# Editing a minibinder against an Actinomadura YbaB/EbfC family DNA-binding protein

Target sequence: MPAPPELQELHAELSRARLTAVKANGLVTAEIDGNGRLLDLSIDTTRLDAARLRLIEAGIVEAVNEAEDRSAALESRLYARAFGAQEPGPPSGERS

Starting binder sequence: NKFFINFGLSEEEFKEQVKNLLEEYKDEPQKGVIIMGVAGKYLEAQFGYTEEEAKKFFKENAPNFELLKSADQFLELADKLKIRPN

Predicted starting complex, target first:
């Protein structure tokens, strides 16, 4: 089935979004779009030694994974905005 | 003293980027481990490479022996990444 226009517009807005995560004390930056597509990974390896290598490796994992998580969170927020909250019914007052 | 890995490329374009990065940093094997870990996970996630196919690609394109040794160690970093297919 084709996606509704509201969903198509949502995905277009997500594709224009740019989300970043910065880790390893500024040495690692990941950029992702709102559809969860990793766009770029930037790594500063100035004065690399064994301790900095481990920091950068951890930072890469953290940056990519946080950017992916932030993209998923943005999608959820935009979906809720476009289609309302997907919550269980309130505990009272919903049925009259 | 900064390098970039760009994504969203075709399989052949991405592999060419990786080859160029390995050549650029051939005398810095610590950067090679980073390049191979990230690229190995992306090849697996995006293009369906097995672990052995990614390792073979890195070994075939390692410009020297030190990077060949690094090609056996990329999985430690790669296994921690949550890169999903596009």

All structures, and all verdicts on whether an edit raised, lowered or preserved binding, were computed rather than measured.

## Design 1: F7L

The predicted outcome of F7L for engagement of the target was a large loss. Binder Phe7, in the loop after the first strand, had rested against target Leu38, Leu39, Asp40 and Leu41 and shared a backbone hydrogen bond with Leu39. With leucine there, the binder could not be placed reliably. Leucine is hydrophobic too, so the broad, flat ring was probably what this patch needed. The starting sequence remained the template, the best design so far and the base for the next edit.

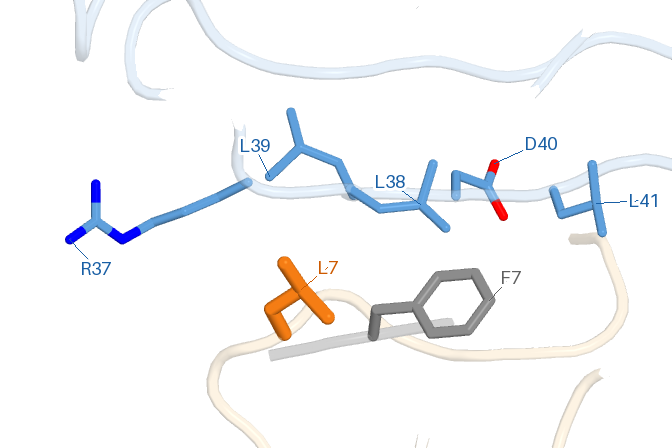
F7L overlaid on the earlier pose, with the old side chain in gray, the new one in orange and target Arg37 through Leu41 in blue. The close-ups each come from a single predicted structure, whose polar contacts are dashed; only those that persist from model to model count as bonds in the text.

## Design 2: F3L

What F3L did to modelled binding was strengthen it. On the binder's first strand, Phe3 had made a backbone hydrogen bond with target Ile43 and contacted both Ile43 and Thr45. Leu3 kept its hold on Ile43 but let go of Thr45. Losing a contact does not explain a gain, though the smaller side chain may have fitted more easily beside the paired strands. F3L was carried forward.

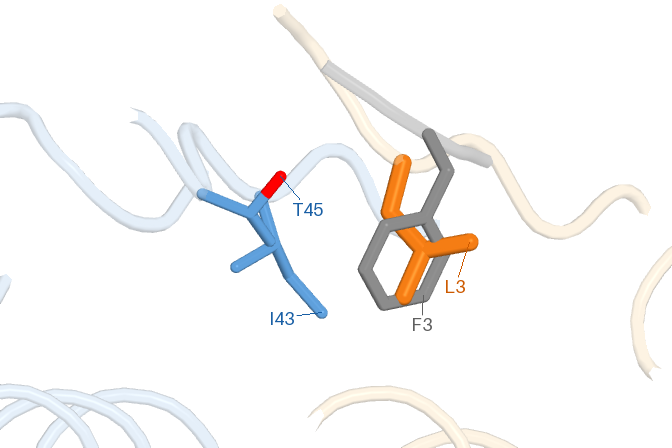
F3L beside target Ile43 and Thr45.

## Design 3: V33R

When V33R was introduced into the template, predicted binding was greatly weakened. Val33, in the binder's second helix, had only grazed target Glu57. Arginine might look like a natural partner for that acid, but no dependable complex emerged. A long, charged side chain may have crowded the helix or been hard to accommodate in a partly covered site. Val33 stayed.

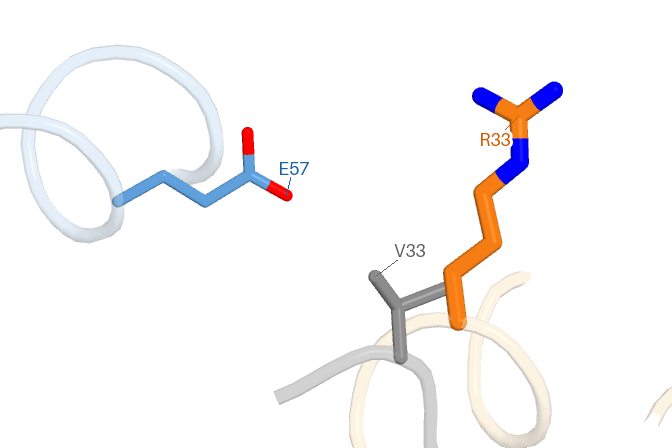
V33R overlaid on the earlier pose, near target Glu57.

## Design 4: F4I/I83A

The computed effect of F4I/I83A on binding, judged against the template, was an improvement. On the binder's first strand, Ile4 lay against target Ser42 just as Phe4 had. In the binder's C-terminal loop, Ala83 gave up the contact Ile83 had made with target Leu38.

Other contacts shifted too. Binder Leu3 reached target Thr45, and binder Phe74 reached target Glu57. Binder Lys80 moved from target Val61 to Val64 and lost its backbone hydrogen bond to Asn65, while binder Leu81 left target Ile60. Branched isoleucine suits a strand, which may have helped, but neither edit was tested alone. Both entered the template.

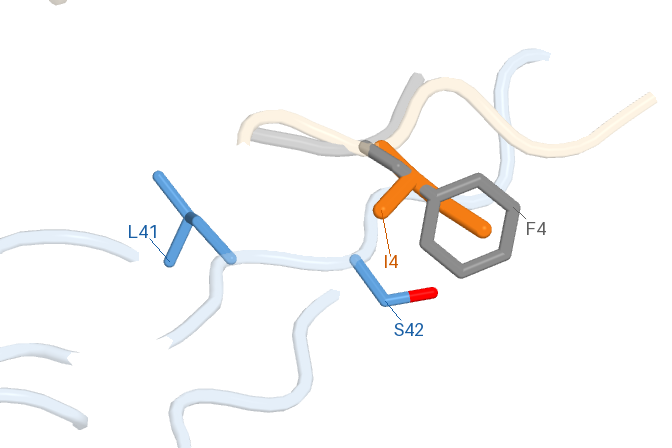
F4I with target Leu41 and Ser42.

## Design 5: Q46F/L77N/R84K

For Q46F/L77N/R84K, the predicted outcome was a steep loss of engagement. Binder position 46, in the second helix, had no lasting target contact before or after. Leu77, in the binder's fourth helix, had sat against target Ile60 and Val64, whereas Asn77 only brushed Glu57 and Val61. In the binder's tail, Lys84 touched target Gly36 where Arg84 had touched Arg37.

Some contacts appeared elsewhere, including binder Phe74 with target Leu53 and binder Leu81 with target Val61, but they did not rescue the design. Putting a polar amide against a hydrophobic helix face is a plausible cause, although the three edits cannot be separated. None was kept.

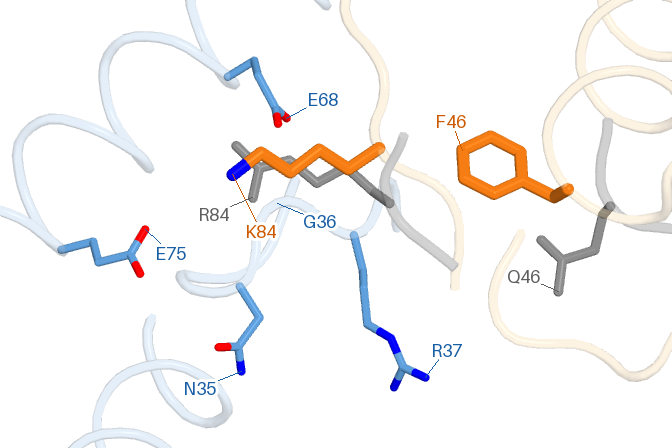
R84K and Q46F, shown with target Asn35, Gly36, Arg37, Glu68 and Glu75.

## Design 6: L77F

What L77F did to expected binding was leave it about as it was. Binder Phe77 still met target Ile60 but exchanged Val64 for Glu57. Binder Leu3 also slipped off target Thr45, and binder Lys80 off target Val64. The site seemed to accept a larger hydrophobic group without rewarding it, and the template kept Leu77.

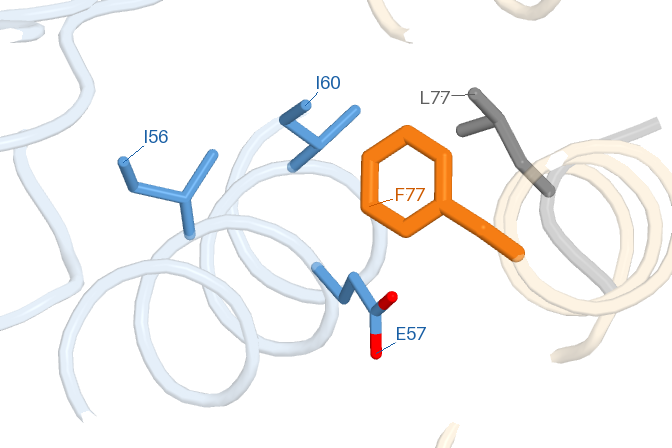
L77F with the old binder overlaid on the new pose, beside target Ile56, Glu57 and Ile60.

## Design 7: V33I/F65P

With V33I/F65P in the template, modelled binding was essentially unchanged. Binder Val33 had skimmed target Leu53 and Glu57, and Ile33 skimmed only Leu53. Binder position 65, in the fourth helix, made no stable target contact either way, and binder Lys80 lost target Val64. Unlike arginine, isoleucine preserves valine's compact, nonpolar character, which probably explains the tolerance. Proline often disrupts helices, yet this pair showed no clear cost. Neither edit was carried forward.

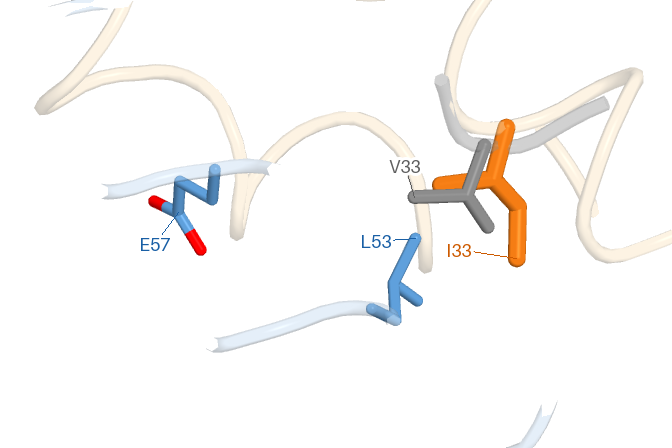
V33I near target Leu53 and Glu57.

## Design 8: Q30D

Judged against the template, the predicted effect of Q30D was a large reduction in binding. Gln30, in the binder's second helix, had lain across target Leu48, Asp49 and Leu53. The aspartate variant had no trustworthy placement on the target. Its shorter side chain probably offered too little surface to the leucines while holding a charge close to them and to target Asp49. The edit was dropped.

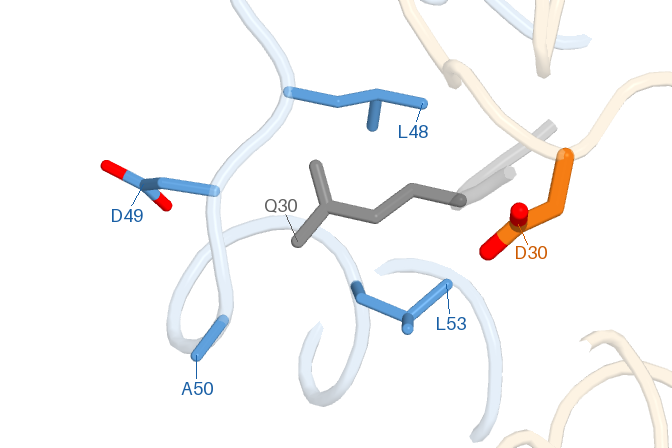
Q30D overlaid on the earlier pose, with target Leu48, Asp49, Ala50 and Leu53.

## Design 9: K31L

The computed outcome of K31L for target engagement was an improvement. In the template, Lys31 on the binder's second helix had contacted only target Thr45. Leu31 kept that contact and also reached target Leu48 and Leu53. A nonpolar side chain likely suited those leucines better than one ending in a charge.

Nearby, binder Gln30 released target Leu48, binder Ile34 released target Leu53, and binder Leu3 released target Thr45, as though Leu31 had taken over the patch. Farther away, binder Lys80 and Leu81 both met target Val61, and Lys80 recovered its backbone hydrogen bond to target Asn65. K31L joined the template.

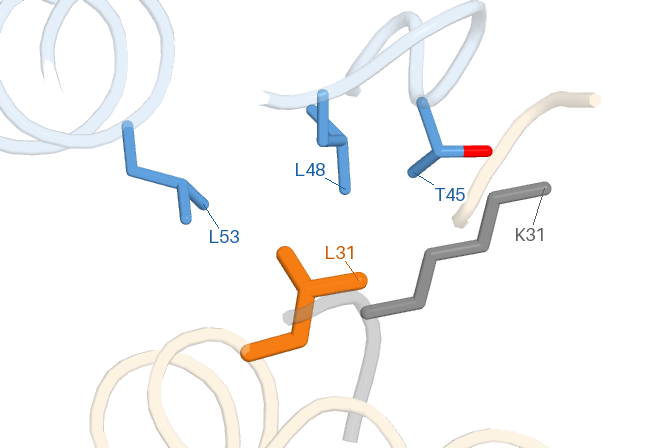
K31L with target Thr45, Leu48 and Leu53.

## Design 10: N6E

N6E left predicted binding about where it was. Asn6, on the binder's first strand, had made only glancing contact with target Leu39 and Asp40, and Glu6 did the same. An acid near an aspartate might be repelled, but this side chain was presumably free to turn toward solvent. The template kept Asn6.

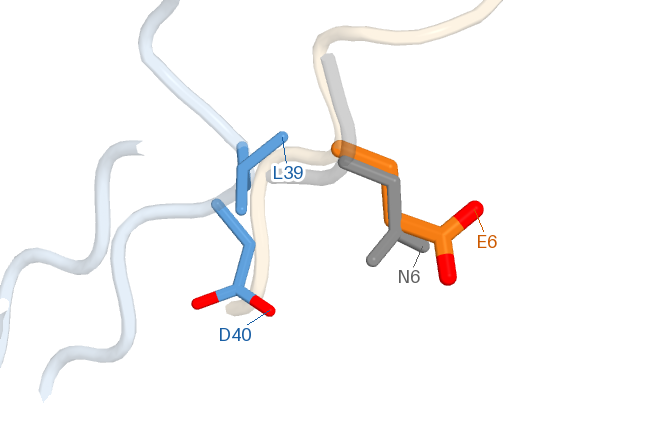
N6E beside target Leu39 and Asp40.

## Design 11: L3D

When L3D was introduced, expected binding fell sharply. Binder Leu3 had combined backbone pairing and side-chain packing at target Ile43, and with Asp3 no reliable bound arrangement was found. Aspartate has the same backbone groups, but it is a poor strand former and a poor neighbour for isoleucine, so it may have undermined both interactions. Leu3 stayed.

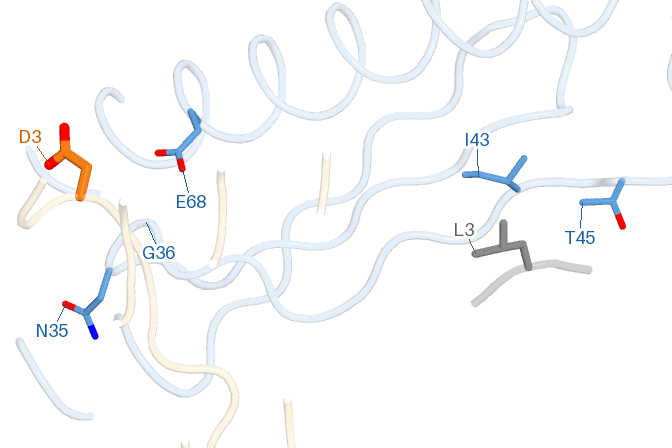
L3D overlaid on the earlier pose, with target residues including Ile43 and Thr45.

## Design 12: I5M/F7D/R84S

The modelled effect of I5M/F7D/R84S, relative to the template, was a severe reduction in binding. Binder Ile5 had paired its backbone with target Leu41, and binder Phe7 had covered target Leu38 through Leu41. Binder Arg84 had touched target Gly36, hydrogen-bonded to Ser71 and formed salt bridges with Glu68 and Glu75.

The variant's position was too uncertain to read any new contacts. Given F7L, losing the ring could have been enough, but a less favorable strand residue and the missing positive charge may have contributed. All three edits were discarded.

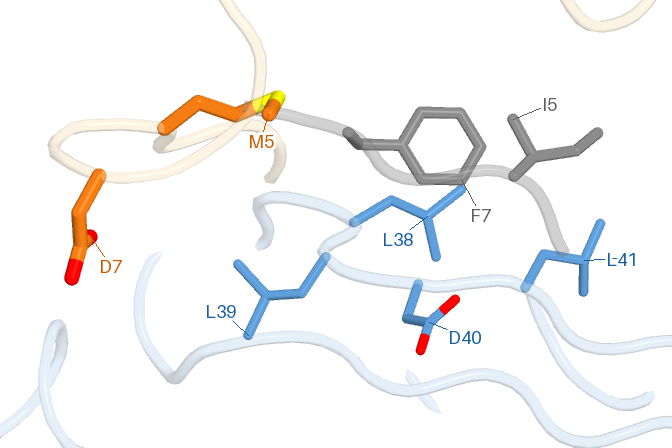
F7D and I5M overlaid on the earlier pose, along target Leu38 through Leu41.

## Design 13: Y25S

The predicted outcome of Y25S for engagement was no real change. Tyr25, in the binder's first helix, had lightly touched target Thr45, while Ser25 had no persistent contact. Binder Leu31 also lost target Leu48 and Leu53, so the ring may have helped position it. That this cost so little is a reason not to credit those contacts alone for the K31L gain. Tyr25 was retained.

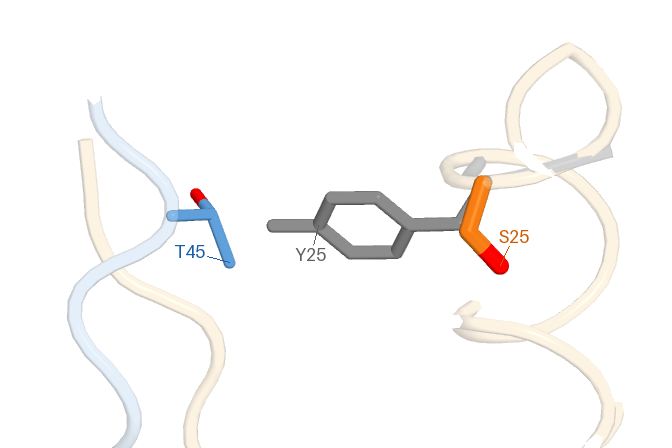
Y25S near target Thr45.

## Design 14: L3F/F7N

What L3F/F7N did to computed binding was weaken it greatly. Binder Phe3 contacted target Ile43 and Thr45 but lacked the backbone hydrogen bond Leu3 had made. Binder Asn7 merely grazed target Arg37 and Leu38, losing the ring's packing and the backbone bond to Leu39. New contacts from binder Tyr42 to target Leu38 and binder Arg84 to target Asn35 did not compensate.

L3F reversed an earlier gain, but the starting design had paired its strand with Phe3 present, so F7N was probably the larger problem. Neither edit was kept.

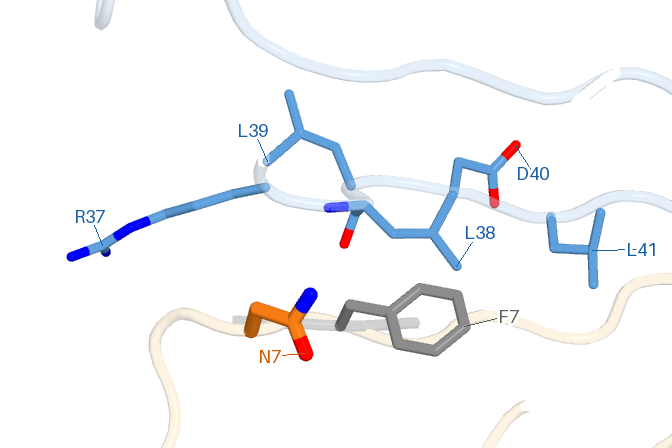
F7N with target Arg37 through Leu41.

## Design 15: E28N

Introducing E28N into the template left predicted binding essentially unchanged. Glu28, in the loop before the binder's second helix, had just reached target Leu48, and Asn28 made similarly faint contact with Leu48 and Leu53. Charge seemed to matter little at this edge of the interface, and Glu28 stayed.

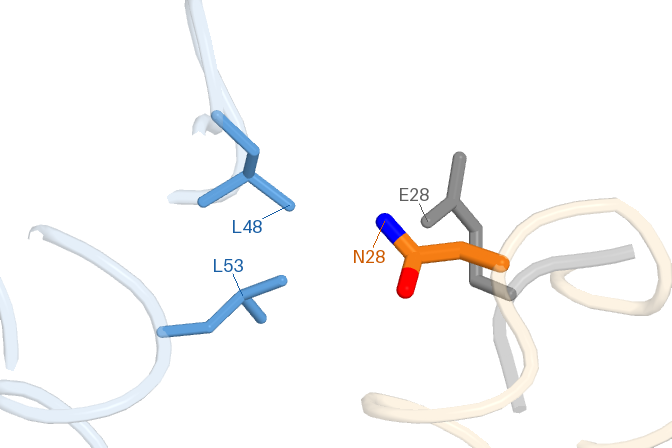
E28N near target Leu48 and Leu53.

## Design 16: Q30E/F65E/A83I

Against the template, the predicted effect of Q30E/F65E/A83I on binding was an improvement. Binder Glu30 leaned on target Leu53 as Gln30 had, and binder Glu65, like Phe65, held no regular contact with the target. Binder Ile83 regained the contact with target Leu38 that alanine had lacked.

That restored hydrophobic contact is the most visible explanation, but no edit was isolated, and Design 4 had improved while losing it. Glutamate's acceptance at position 30 suggests that aspartate had suffered from its short reach more than from charge alone, though the surrounding sequence also differed. All three edits were kept.

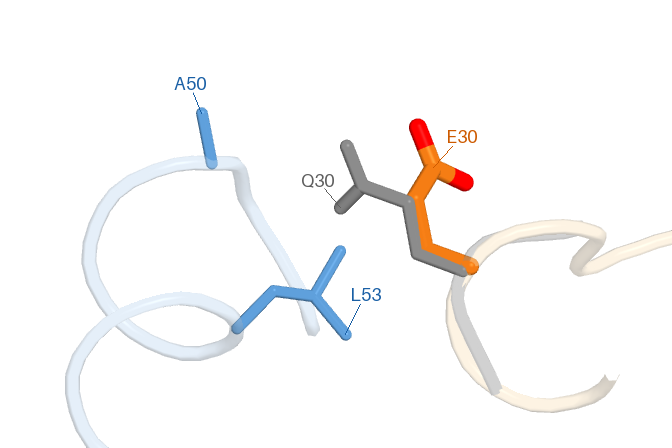
Q30E with target Ala50 and Leu53.

## The resulting binder

Design 16 was the best overall, with a confidently modelled interface and predicted binding far better than the start's. Its net edits were F3L/F4I/Q30E/K31L/F65E, since position 83 had returned to isoleucine.

Final sequence: NKLIINFGLSEEEFKEQVKNLLEEYKDEPELGVIIMGVAGKYLEAQFGYTEEEAKKFFKENAPNEELLKSADQFLELADKLKIRPN

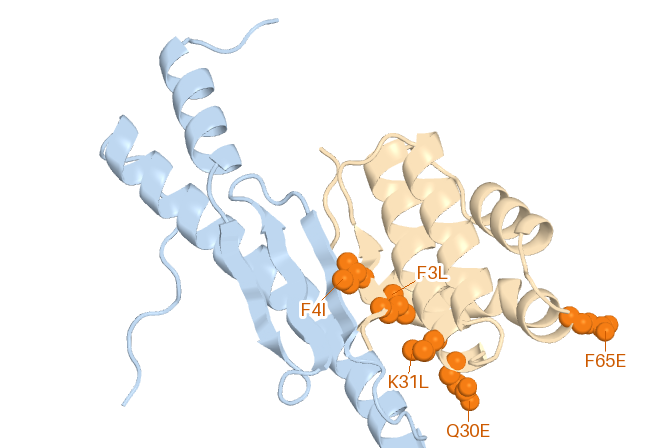
The whole final complex, with the target in pale blue, the binder in pale orange and side chains that differ from the start as orange spheres.

## What this target wants from a binder

The predictions favored an N-terminal segment running along the target's strand, with binder residues 1, 3, 5 and 7 making backbone hydrogen bonds to target Thr45, Ile43, Leu41 and Leu39. Binder position 3 did best with leucine and poorly with aspartate. Position 7 appeared to need its aromatic ring, since every design without Phe7 fared far worse.

On the binder's second helix, they favored leucine at 31 facing target Thr45, Leu48 and Leu53, glutamine or glutamate at 30, and a compact nonpolar residue at 33. Aspartate at 30 and arginine at 33 were the choices to avoid.

Toward the binder's C terminus, the favored designs had hydrophobic residues at 77 and 81, facing the target helix around Ile60 and Val64. The best also set binder Ile83 against target Leu38 and binder Arg84 against target Glu68 and Glu75. The case for those two residues, and against a polar one at 77, rested on combined edits and was less certain. Binder positions 6, 25, 28 and 65 tolerated the substitutions tried, so the predictions left the most freedom there.